# Substitutions in a minibinder for a Cyanovirin-N domain-containing protein

The target is a Cyanovirin-N domain-containing protein from Nectriaceae.

Target sequence: MKTTAMLIIAAFAGSVLSLEVKDASTPGGGTPGSPACLRQCLITISPVDGASTQRSDGFPGSCKEYATGQLKGINRSVDGGRLNINGVGGNLVIDFVKNGRDRRASFTNCKEAVFTGAQCSLKQGGCDKQAESG

Starting binder sequence: MTKKERKRLEKILKILNKQFKILAEQQYKVMKQIDKVEAENNDKKEIARLEKILSTLFKQQDVVFQQIYVIVKILEAN

A model of the two together, with the target as the first chain:
């Protein structure tokens, strides 16, 4: 009880951002005759002392269409780059293994990109990060 | 499905989304404590205790996620 209350206060101090989900939609990625935007979410795993952005091709359409996957191009000690991604109702859960331990990043209020004319809006489809494994 | 039934399900979904967020916040706090214990003294017994709490929080969030999934599937089918 007492320890949990102290952790709550201390846990809101700035910390490591090791996982991030962003709208990475690309204009003009559709088939011929369709100016459809390729809607994607980018998952980045970054080292504590620096960030390296990695693009994942595993997330076309929306964040919630993930069933399972492996993260490619890991810049840190994530075991095998293996992760599990599940999304529903604007919530995203990313399960992964870090240093032999099960970890989770949770995101809320995830939105799909909105197609406007011939290109994506890159201002939509982001998620609010609620938790990050260190 | 009626408009009233749809509205009830949307209210329940809003509550479940809030529970999902609270569980995520609790997980963050436990994960930060694990990092702190590792950095300070690497007390394996305390880390194992905290990992068990974290696993329980994951399982609780999985239940909430499944409840959200069921409601979303109902709303999509109607």
């Amino acid at each position: 009880m007492k320890t949990t209350a102290m952790l709550i206060i201390a846990a809101f101090a700035g910390s490591v951002l090791s996982l991030e989900v962003k709208d990475a939609s690309t204009p003009g990625g559709g088939t011929p005759g369709s100016p459809a935007c390729l809607r994607q979410c980018l998952i980045t795993i970054s080292p504590v002392d620096g960030a390296s952005t990695q693009r994942s091709d595993g997330f076309p359409g929306s964040c919630k269409e993930y069933a399972t996957g492996q993260l490619k191009g890991i810049n840190r000690s994530v075991d095998g780059g293996r992760l599990n991604i599940n999304g529903v109702g604007g919530n995203l859960v990313i399960d992964f293994v870090k240093n032999g331990r099960d970890r989770r990043a949770s995101f809320t209020n995830c939105k799909e990109a909105v197609f406007t004319g011939a290109q994506c809006s890159l201002k939509q489809g982001g998620c609010d990060k609620q938790a990050e494994s260190g | 499905m009626t408009k009233k039934e749809r509205k009830r399900l949307e209210k329940i979904l809003k509550i479940l989304n809030k529970q999902f967020k609270i569980l995520a916040e609790q997980q963050y706090k436990v994960m930060k404590q694990i990092d702190k214990v590792e950095a300070e003294n690497n007390d394996k017994k305390e880390i194992a205790r905290l990992e068990k709490i974290l696993s329980t929080l994951f399982k609780q969030q999985d239940v909430v996620f499944q409840q959200i999934y069921v409601i979303v599937k109902i709303l999509e089918a109607n």

All structures here are computed, and the effects on binding are estimates that no experiment has tested.

## Contacts along the target's strands

The first design changes K to R at position 32 and F to D at position 58, and its predicted binding is lower. Binder K32 has no lasting contact, while R32 reaches target V16 in a shifted pose that also lets binder Q27 hydrogen bond to target S106. On the binder's second helix, F58 lies against target R103 and R104. D58 keeps the packing and backbone hydrogen bond with R104 but loses R103. A ring may cover the long arginine side chains better than a short acid does, despite the acid's attractive charge. The starting sequence remains the best design so far.

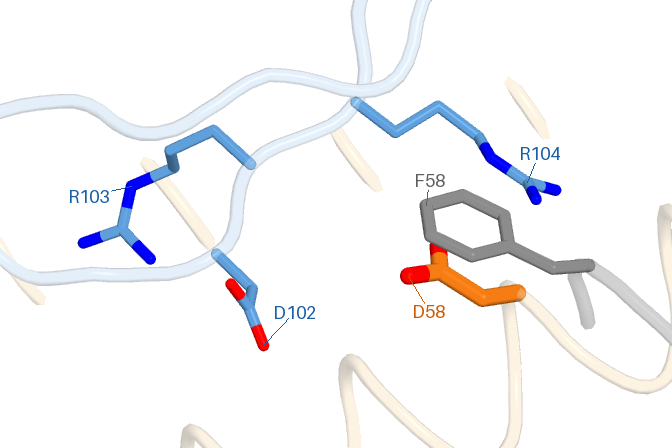
F to D at binder position 58, with the old side chain in gray, the new one in orange and target D102, R103 and R104 in blue. In every panel, a dashed line is a polar contact in that particular model; the discussion ignores those that don't recur across predictions.

For the variant with F to K at position 20 and Y to F at position 69, the computed strength of binding shrinks sharply. F20, on the binder's first helix, nestles among target N91, V93, S106 and T108, while binder Y69 rests on target V88. The variant cannot be placed reliably on the target. Putting a charge where a ring packs so broadly is a plausible cause, though the two substitutions are not separated.

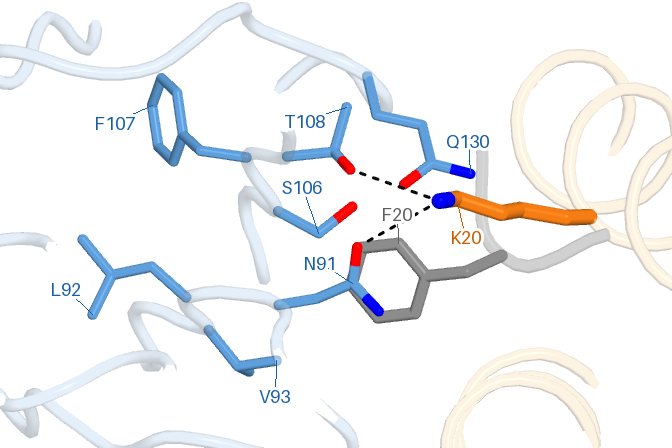
F to K at position 20, with target N91, V93, S106 and T108.

Consider F to D at position 58 with I to Y at position 68. Relative to the best design so far, predicted affinity is greatly lowered. Binder I68 only grazes target V88 and N91, and no dependable structure shows where the larger tyrosine goes. Both designs carrying D58 fare poorly, which suggests a cost to removing the ring beside target R103 and R104.

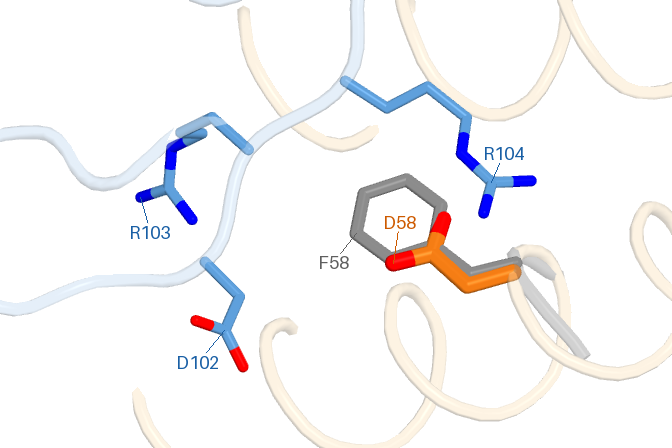
F to D at position 58, overlaid on the earlier pose beside target D102, R103 and R104.

For N to Y at position 17 and Q to Y at position 61, modeled binding is much lower. Binder N17 hydrogen bonds to target N91, and binder Q61 to target R104 and S106. Amides can both donate and accept hydrogen bonds, and bulky tyrosines probably cannot match their geometry, although the variant's pose is too uncertain to confirm this.

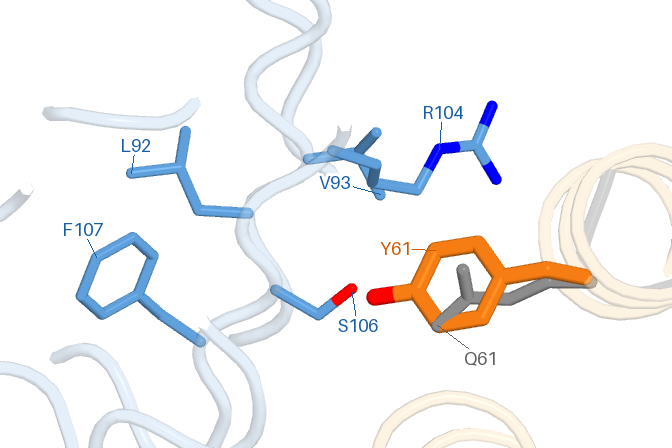
Q to Y at position 61, overlaid on the earlier pose near target V93, R104 and S106.

With F to M at position 20, E to D at position 51 and L to F at position 54, the expected strength of binding shrinks. The binder gives up its F20 ring, shortens the acid that forms salt bridges with target R101 and R103, and enlarges a residue that just brushes target D102 and R103. The new contacts cannot be trusted, so the cause stays open.

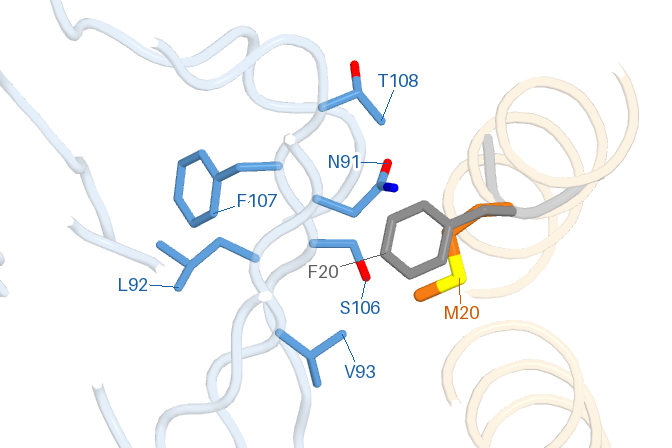
F to M at position 20, overlaid on the earlier pose among target N91, V93, S106 and T108.

## The V93 patch and the surroundings of R103

Consider M to K at position 31 with F to M at position 65. Predicted affinity is raised, and this becomes the best design so far. Binder M31 leans on target R103, and K31 keeps that contact while extending to the target's loop residues S133 and G134. The extra reach may offset having two positive charges close together. Binder M65 covers target G87, V88 and V93 as F65 did, but lets go of N86. A flexible, nonpolar chain may fit these valines well, but neither substitution can take the credit alone. Both are carried forward.

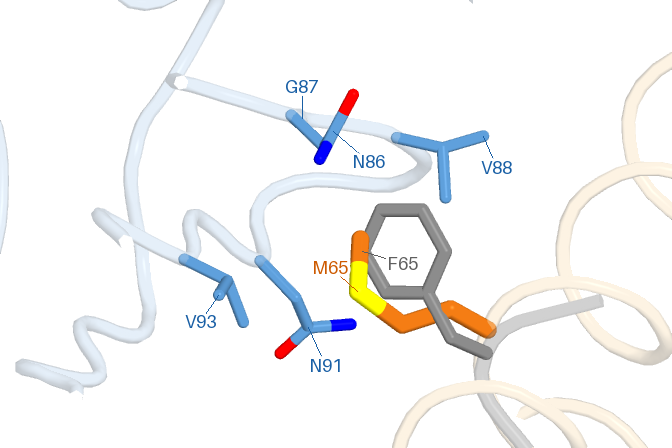
F to M at position 65, with the old binder overlaid on the new pose beside target N86, G87, V88 and V93.

For F to M at position 20 and K to E at position 31, computed binding is much lower. Of the target residues around F20, M20 retains only N91. Binder E31 loses target R103, S133 and G134 and merely skims R104, so reversing the charge yields no salt bridge. The binder shifts, with its Q27 hydrogen bonding to target S106 and the R104 backbone, and its M65 meeting target N91. These gains apparently cannot replace the lost packing.

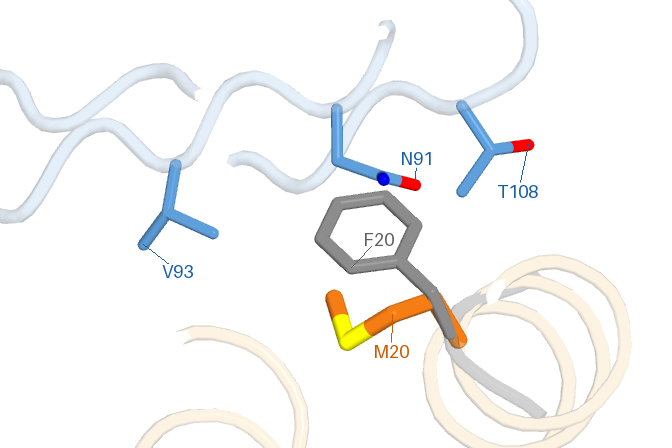
F to M at position 20, with the old binder overlaid on the new pose beside target N91, V93 and T108.

For the variant with F to Y at position 20 and K to Q at position 31, predicted binding weakens. In an altered pose, binder Y20 keeps target N91, V93 and T108, trades S106 for F107, and hydrogen bonds to the backbone of L92 and F107. Binder Q31 stays against target R103 but loses S133 and G134. New hydrogen bonds need not help overall, and here the shift or the lost loop contacts may outweigh them.

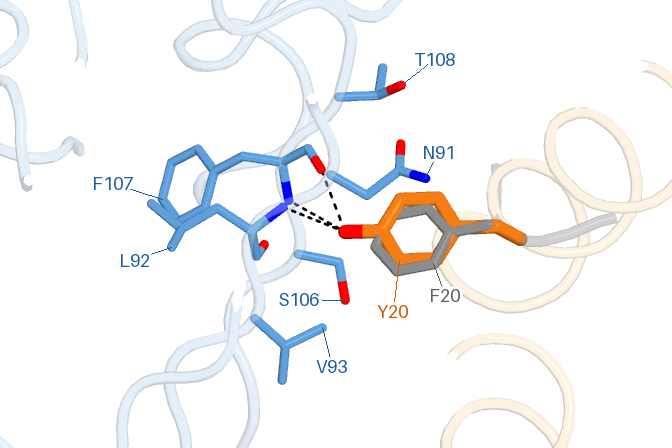
F to Y at position 20, with the old binder overlaid on the new pose near target N91, L92, V93 and F107.

Take A to Y at position 24, K to T at position 31 and M to I at position 65. Against the best design so far, modeled affinity is greatly lowered. Binder A24 sits at the fringe of target S106, Q130 and A131, whereas Y24 presses on S106, and binder E51 gains packing with target R101. However, binder T31 hardly reaches target R103 and misses the loop, and binder I65 loses target G87. These shorter, branched side chains seem to lack the necessary reach.

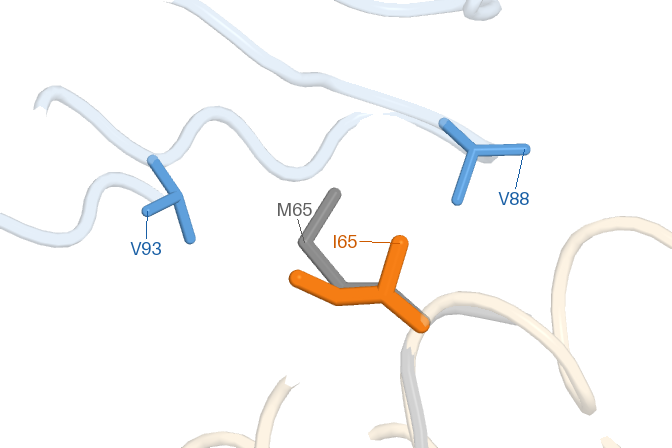
M to I at position 65, with the old binder overlaid on the new pose beside target V88 and V93.

For F to M at position 20, A to R at position 24 and M to F at position 65, expected binding is much lower. No credible pose emerges. F65 only restores the starting residue, so suspicion falls more on losing the F20 ring or crowding a long arginine in beside target S106.

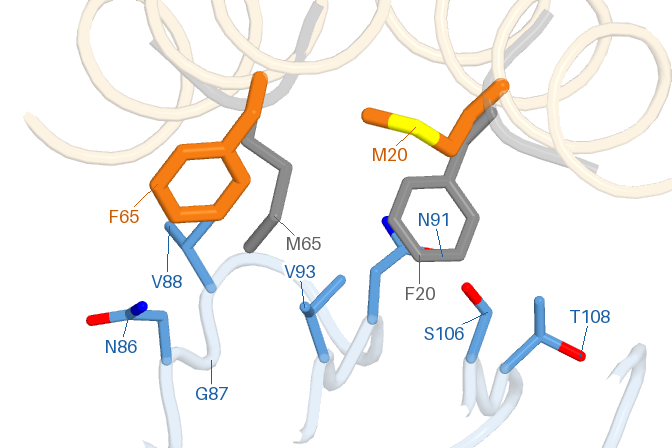
M to F at position 65 and F to M at position 20, overlaid on the earlier pose near target V88, N91, V93 and S106.

With A to D at position 24, K to R at position 31 and L to M at position 54, the computed strength of binding falls steeply. In the best design so far, binder K31 and L54 both lie against target R103 and S133. Their replacements keep the same general chemistry but differ in shape, while D24 brings a charge near target S106. With the variant's placement uncertain, contacts cannot explain the drop.

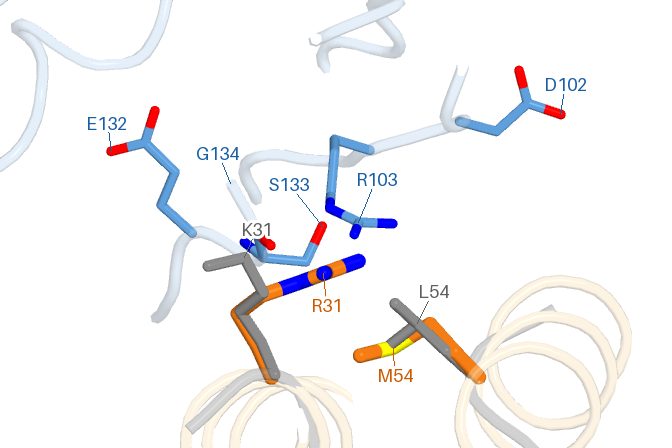
K to R at position 31 and L to M at position 54, overlaid on the earlier pose near target R103, S133 and G134.

## Salt bridges and aromatic contacts

Consider F to K at position 20 with E to K at position 38. Predicted affinity is greatly lowered. Binder E38 forms a salt bridge with target R101, which a lysine would be expected to repel. The complex cannot be modeled with confidence, however, and K20 appears in an earlier poor design, so the charge reversal may not be the main cause.

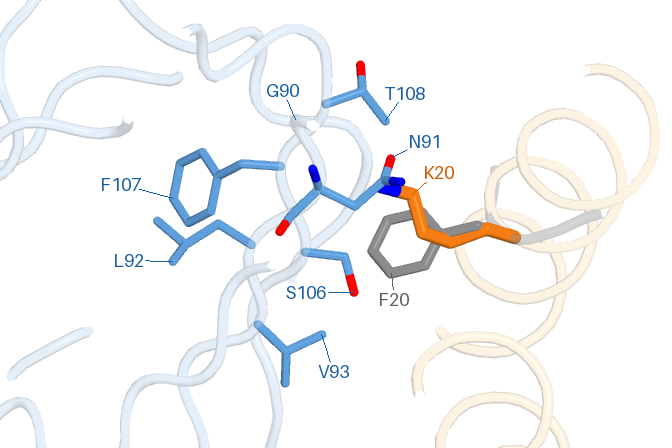
F to K at position 20, overlaid on the earlier pose among target N91, V93, S106 and T108.

For E to D at position 38, E to K at position 51 and D to L at position 62, modeled binding is much lower. These binder acids pair with target arginines: E38 with R101, E51 with R101 and R103, and D62 with R104. Shortening one, reversing another and making the third nonpolar probably removes too much attraction at once, though there is no reliable structure to inspect.

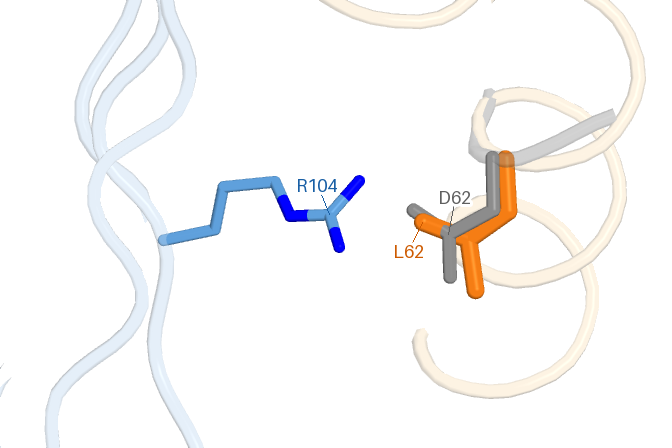
D to L at position 62, overlaid on the earlier pose beside target R104.

For the variant with F to Y at position 20, F to L at position 58 and Y to L at position 69, the expected strength of binding shrinks greatly. Binder F58 spans target R103, R104 and S133, and binder Y69 meets target V88. Leucines offer less flat surface, and Y20 has already accompanied a shifted pose. Either could matter, but the new arrangement is unresolved.

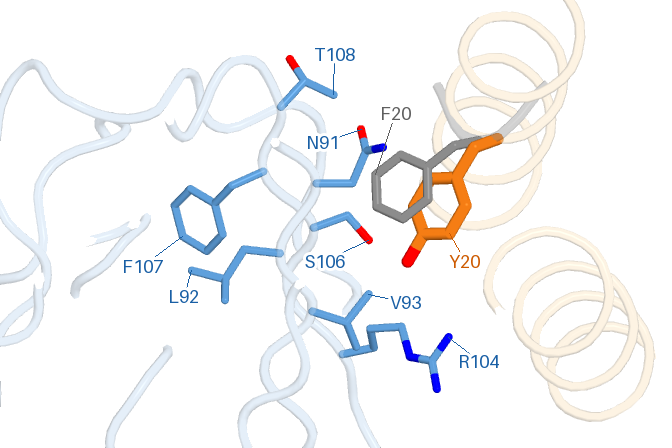
F to Y at position 20, overlaid on the earlier pose near target N91, V93, S106 and T108.

Take N to L at position 17, K to Q at position 31 and D to Q at position 62. Computed affinity is lowered substantially. No trustworthy pose results, but chemistry suggests why. Leucine cannot replace the side-chain hydrogen bond to target N91, and neutral Q62 cannot form a salt bridge with target R104. Binder Q31 may also lose the loop again.

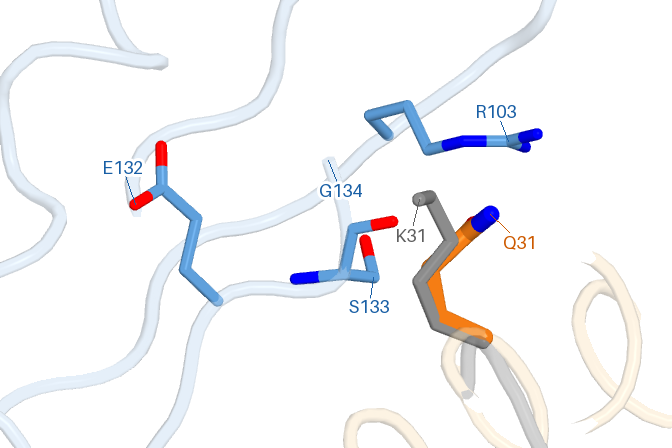
K to Q at position 31, overlaid on the earlier pose near target R103, S133 and G134.

## The R101 to S106 strand and the target's C-terminal stretch

For A to S at position 24, F to Y at position 58 and Y to K at position 69, predicted binding is higher. Where binder A24 made only glancing contact, S24 hydrogen bonds to target S106 and sits against Q130. Binder Y58 keeps the packing with target R103 and R104 and the existing backbone hydrogen bond, loses S133, and adds a bond to the R104 backbone. Binder K69 still rests on target V88, presumably through its hydrocarbon stem. Adding hydroxyls with little change in shape may explain the gain, though no substitution is isolated. All three pass into the new best design so far.

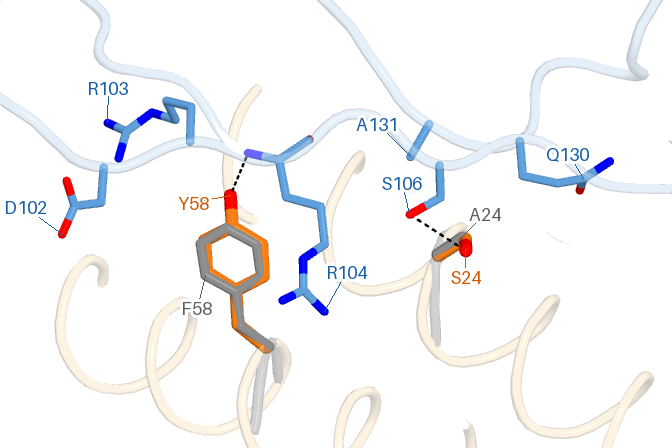
F to Y at position 58 and A to S at position 24, with the old binder overlaid on the new pose near target R103, R104, S106 and Q130.

With E to W at position 38, E to Q at position 51 and Y to K at position 58, the modeled strength of binding drops sharply. The binder loses both acids that pair with target R101 and swaps a ring for a positive charge beside target R103 and R104. Repulsion and lost packing are likely contributors, but the pose is in doubt.

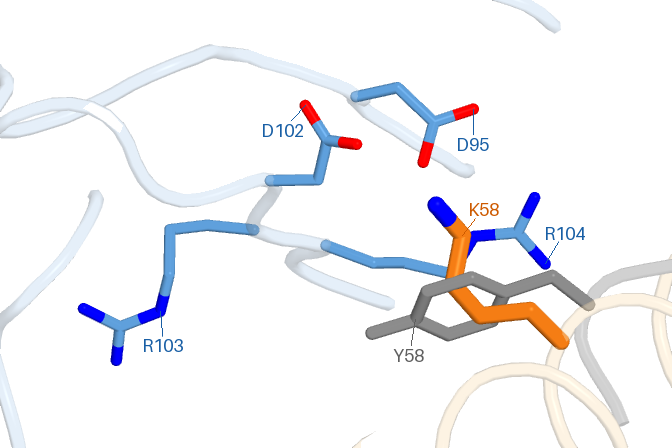
Y to K at position 58, with target D95, D102, R103 and R104.

Consider Y to H at position 28 with E to W at position 51. Relative to the best design so far, predicted affinity is raised, and both substitutions are kept. Binder Y28 lies against target E132, whereas H28 hydrogen bonds to its backbone. Binder W51 gives up the salt bridges with target R101 and R103 and settles against R101, as broad aromatic rings often do with arginine. Elsewhere, binder Y58 gains a hydrogen bond to the target's D102 backbone, while binder K31 and M65 lose packing with target R103 and N86, respectively. The E51 salt bridges thus appear replaceable here, although either substitution could drive the gain.

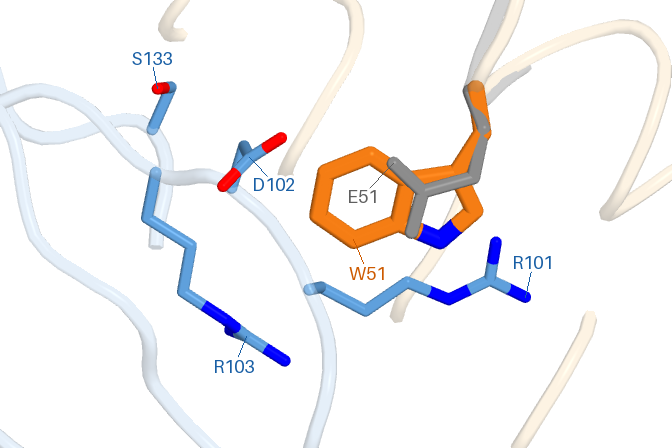
E to W at position 51, with target R101, D102, R103 and S133.

## The whole interface

This last design is the best overall, and it is predicted to bind far better than the start, with a confidently modeled interface. It carries the new residues S24, H28, K31, W51, Y58, M65 and K69.

Final binder sequence: MTKKERKRLEKILKILNKQFKILSEQQHKVKKQIDKVEAENNDKKEIARLWKILSTLYKQQDVVMQQIKVIVKILEAN

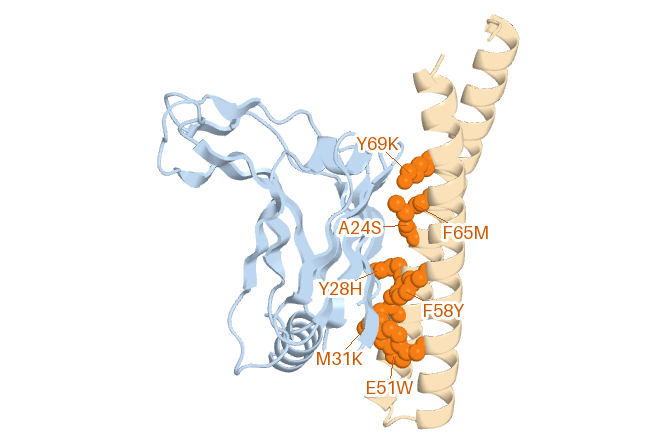
The final complex, with the target in pale blue, the binder in pale orange and side chains that differ from the start as orange spheres.

Because substitutions always come in groups, the preferences of single positions are inferences. The predictions favor two aromatic anchors on the binder: phenylalanine at position 20, against target N91, V93, S106 and T108, and a ring at position 58, tyrosine in the best design, against target R103 and R104. Near target V88, they favor flexible, nonpolar M65 alongside I68, while position 69 accepts lysine.

Around these anchors, the predictions favor well-placed polar groups on the binder: N17 for target N91, a small S24 for S106, H28 for the E132 backbone, and Q61 and acidic D62 for R104. They also favor a long lysine at position 31 to reach target S133 and G134, and accept tryptophan at position 51 against target R101.

The predictions argue against replacing F20, even with tyrosine, removing the ring at position 58, putting bulk or charge at position 24, or stripping several polar contacts at once. Charge alone is a poor guide near this target's arginines, where the favored design combines a salt bridge with aromatic packing and backbone hydrogen bonds.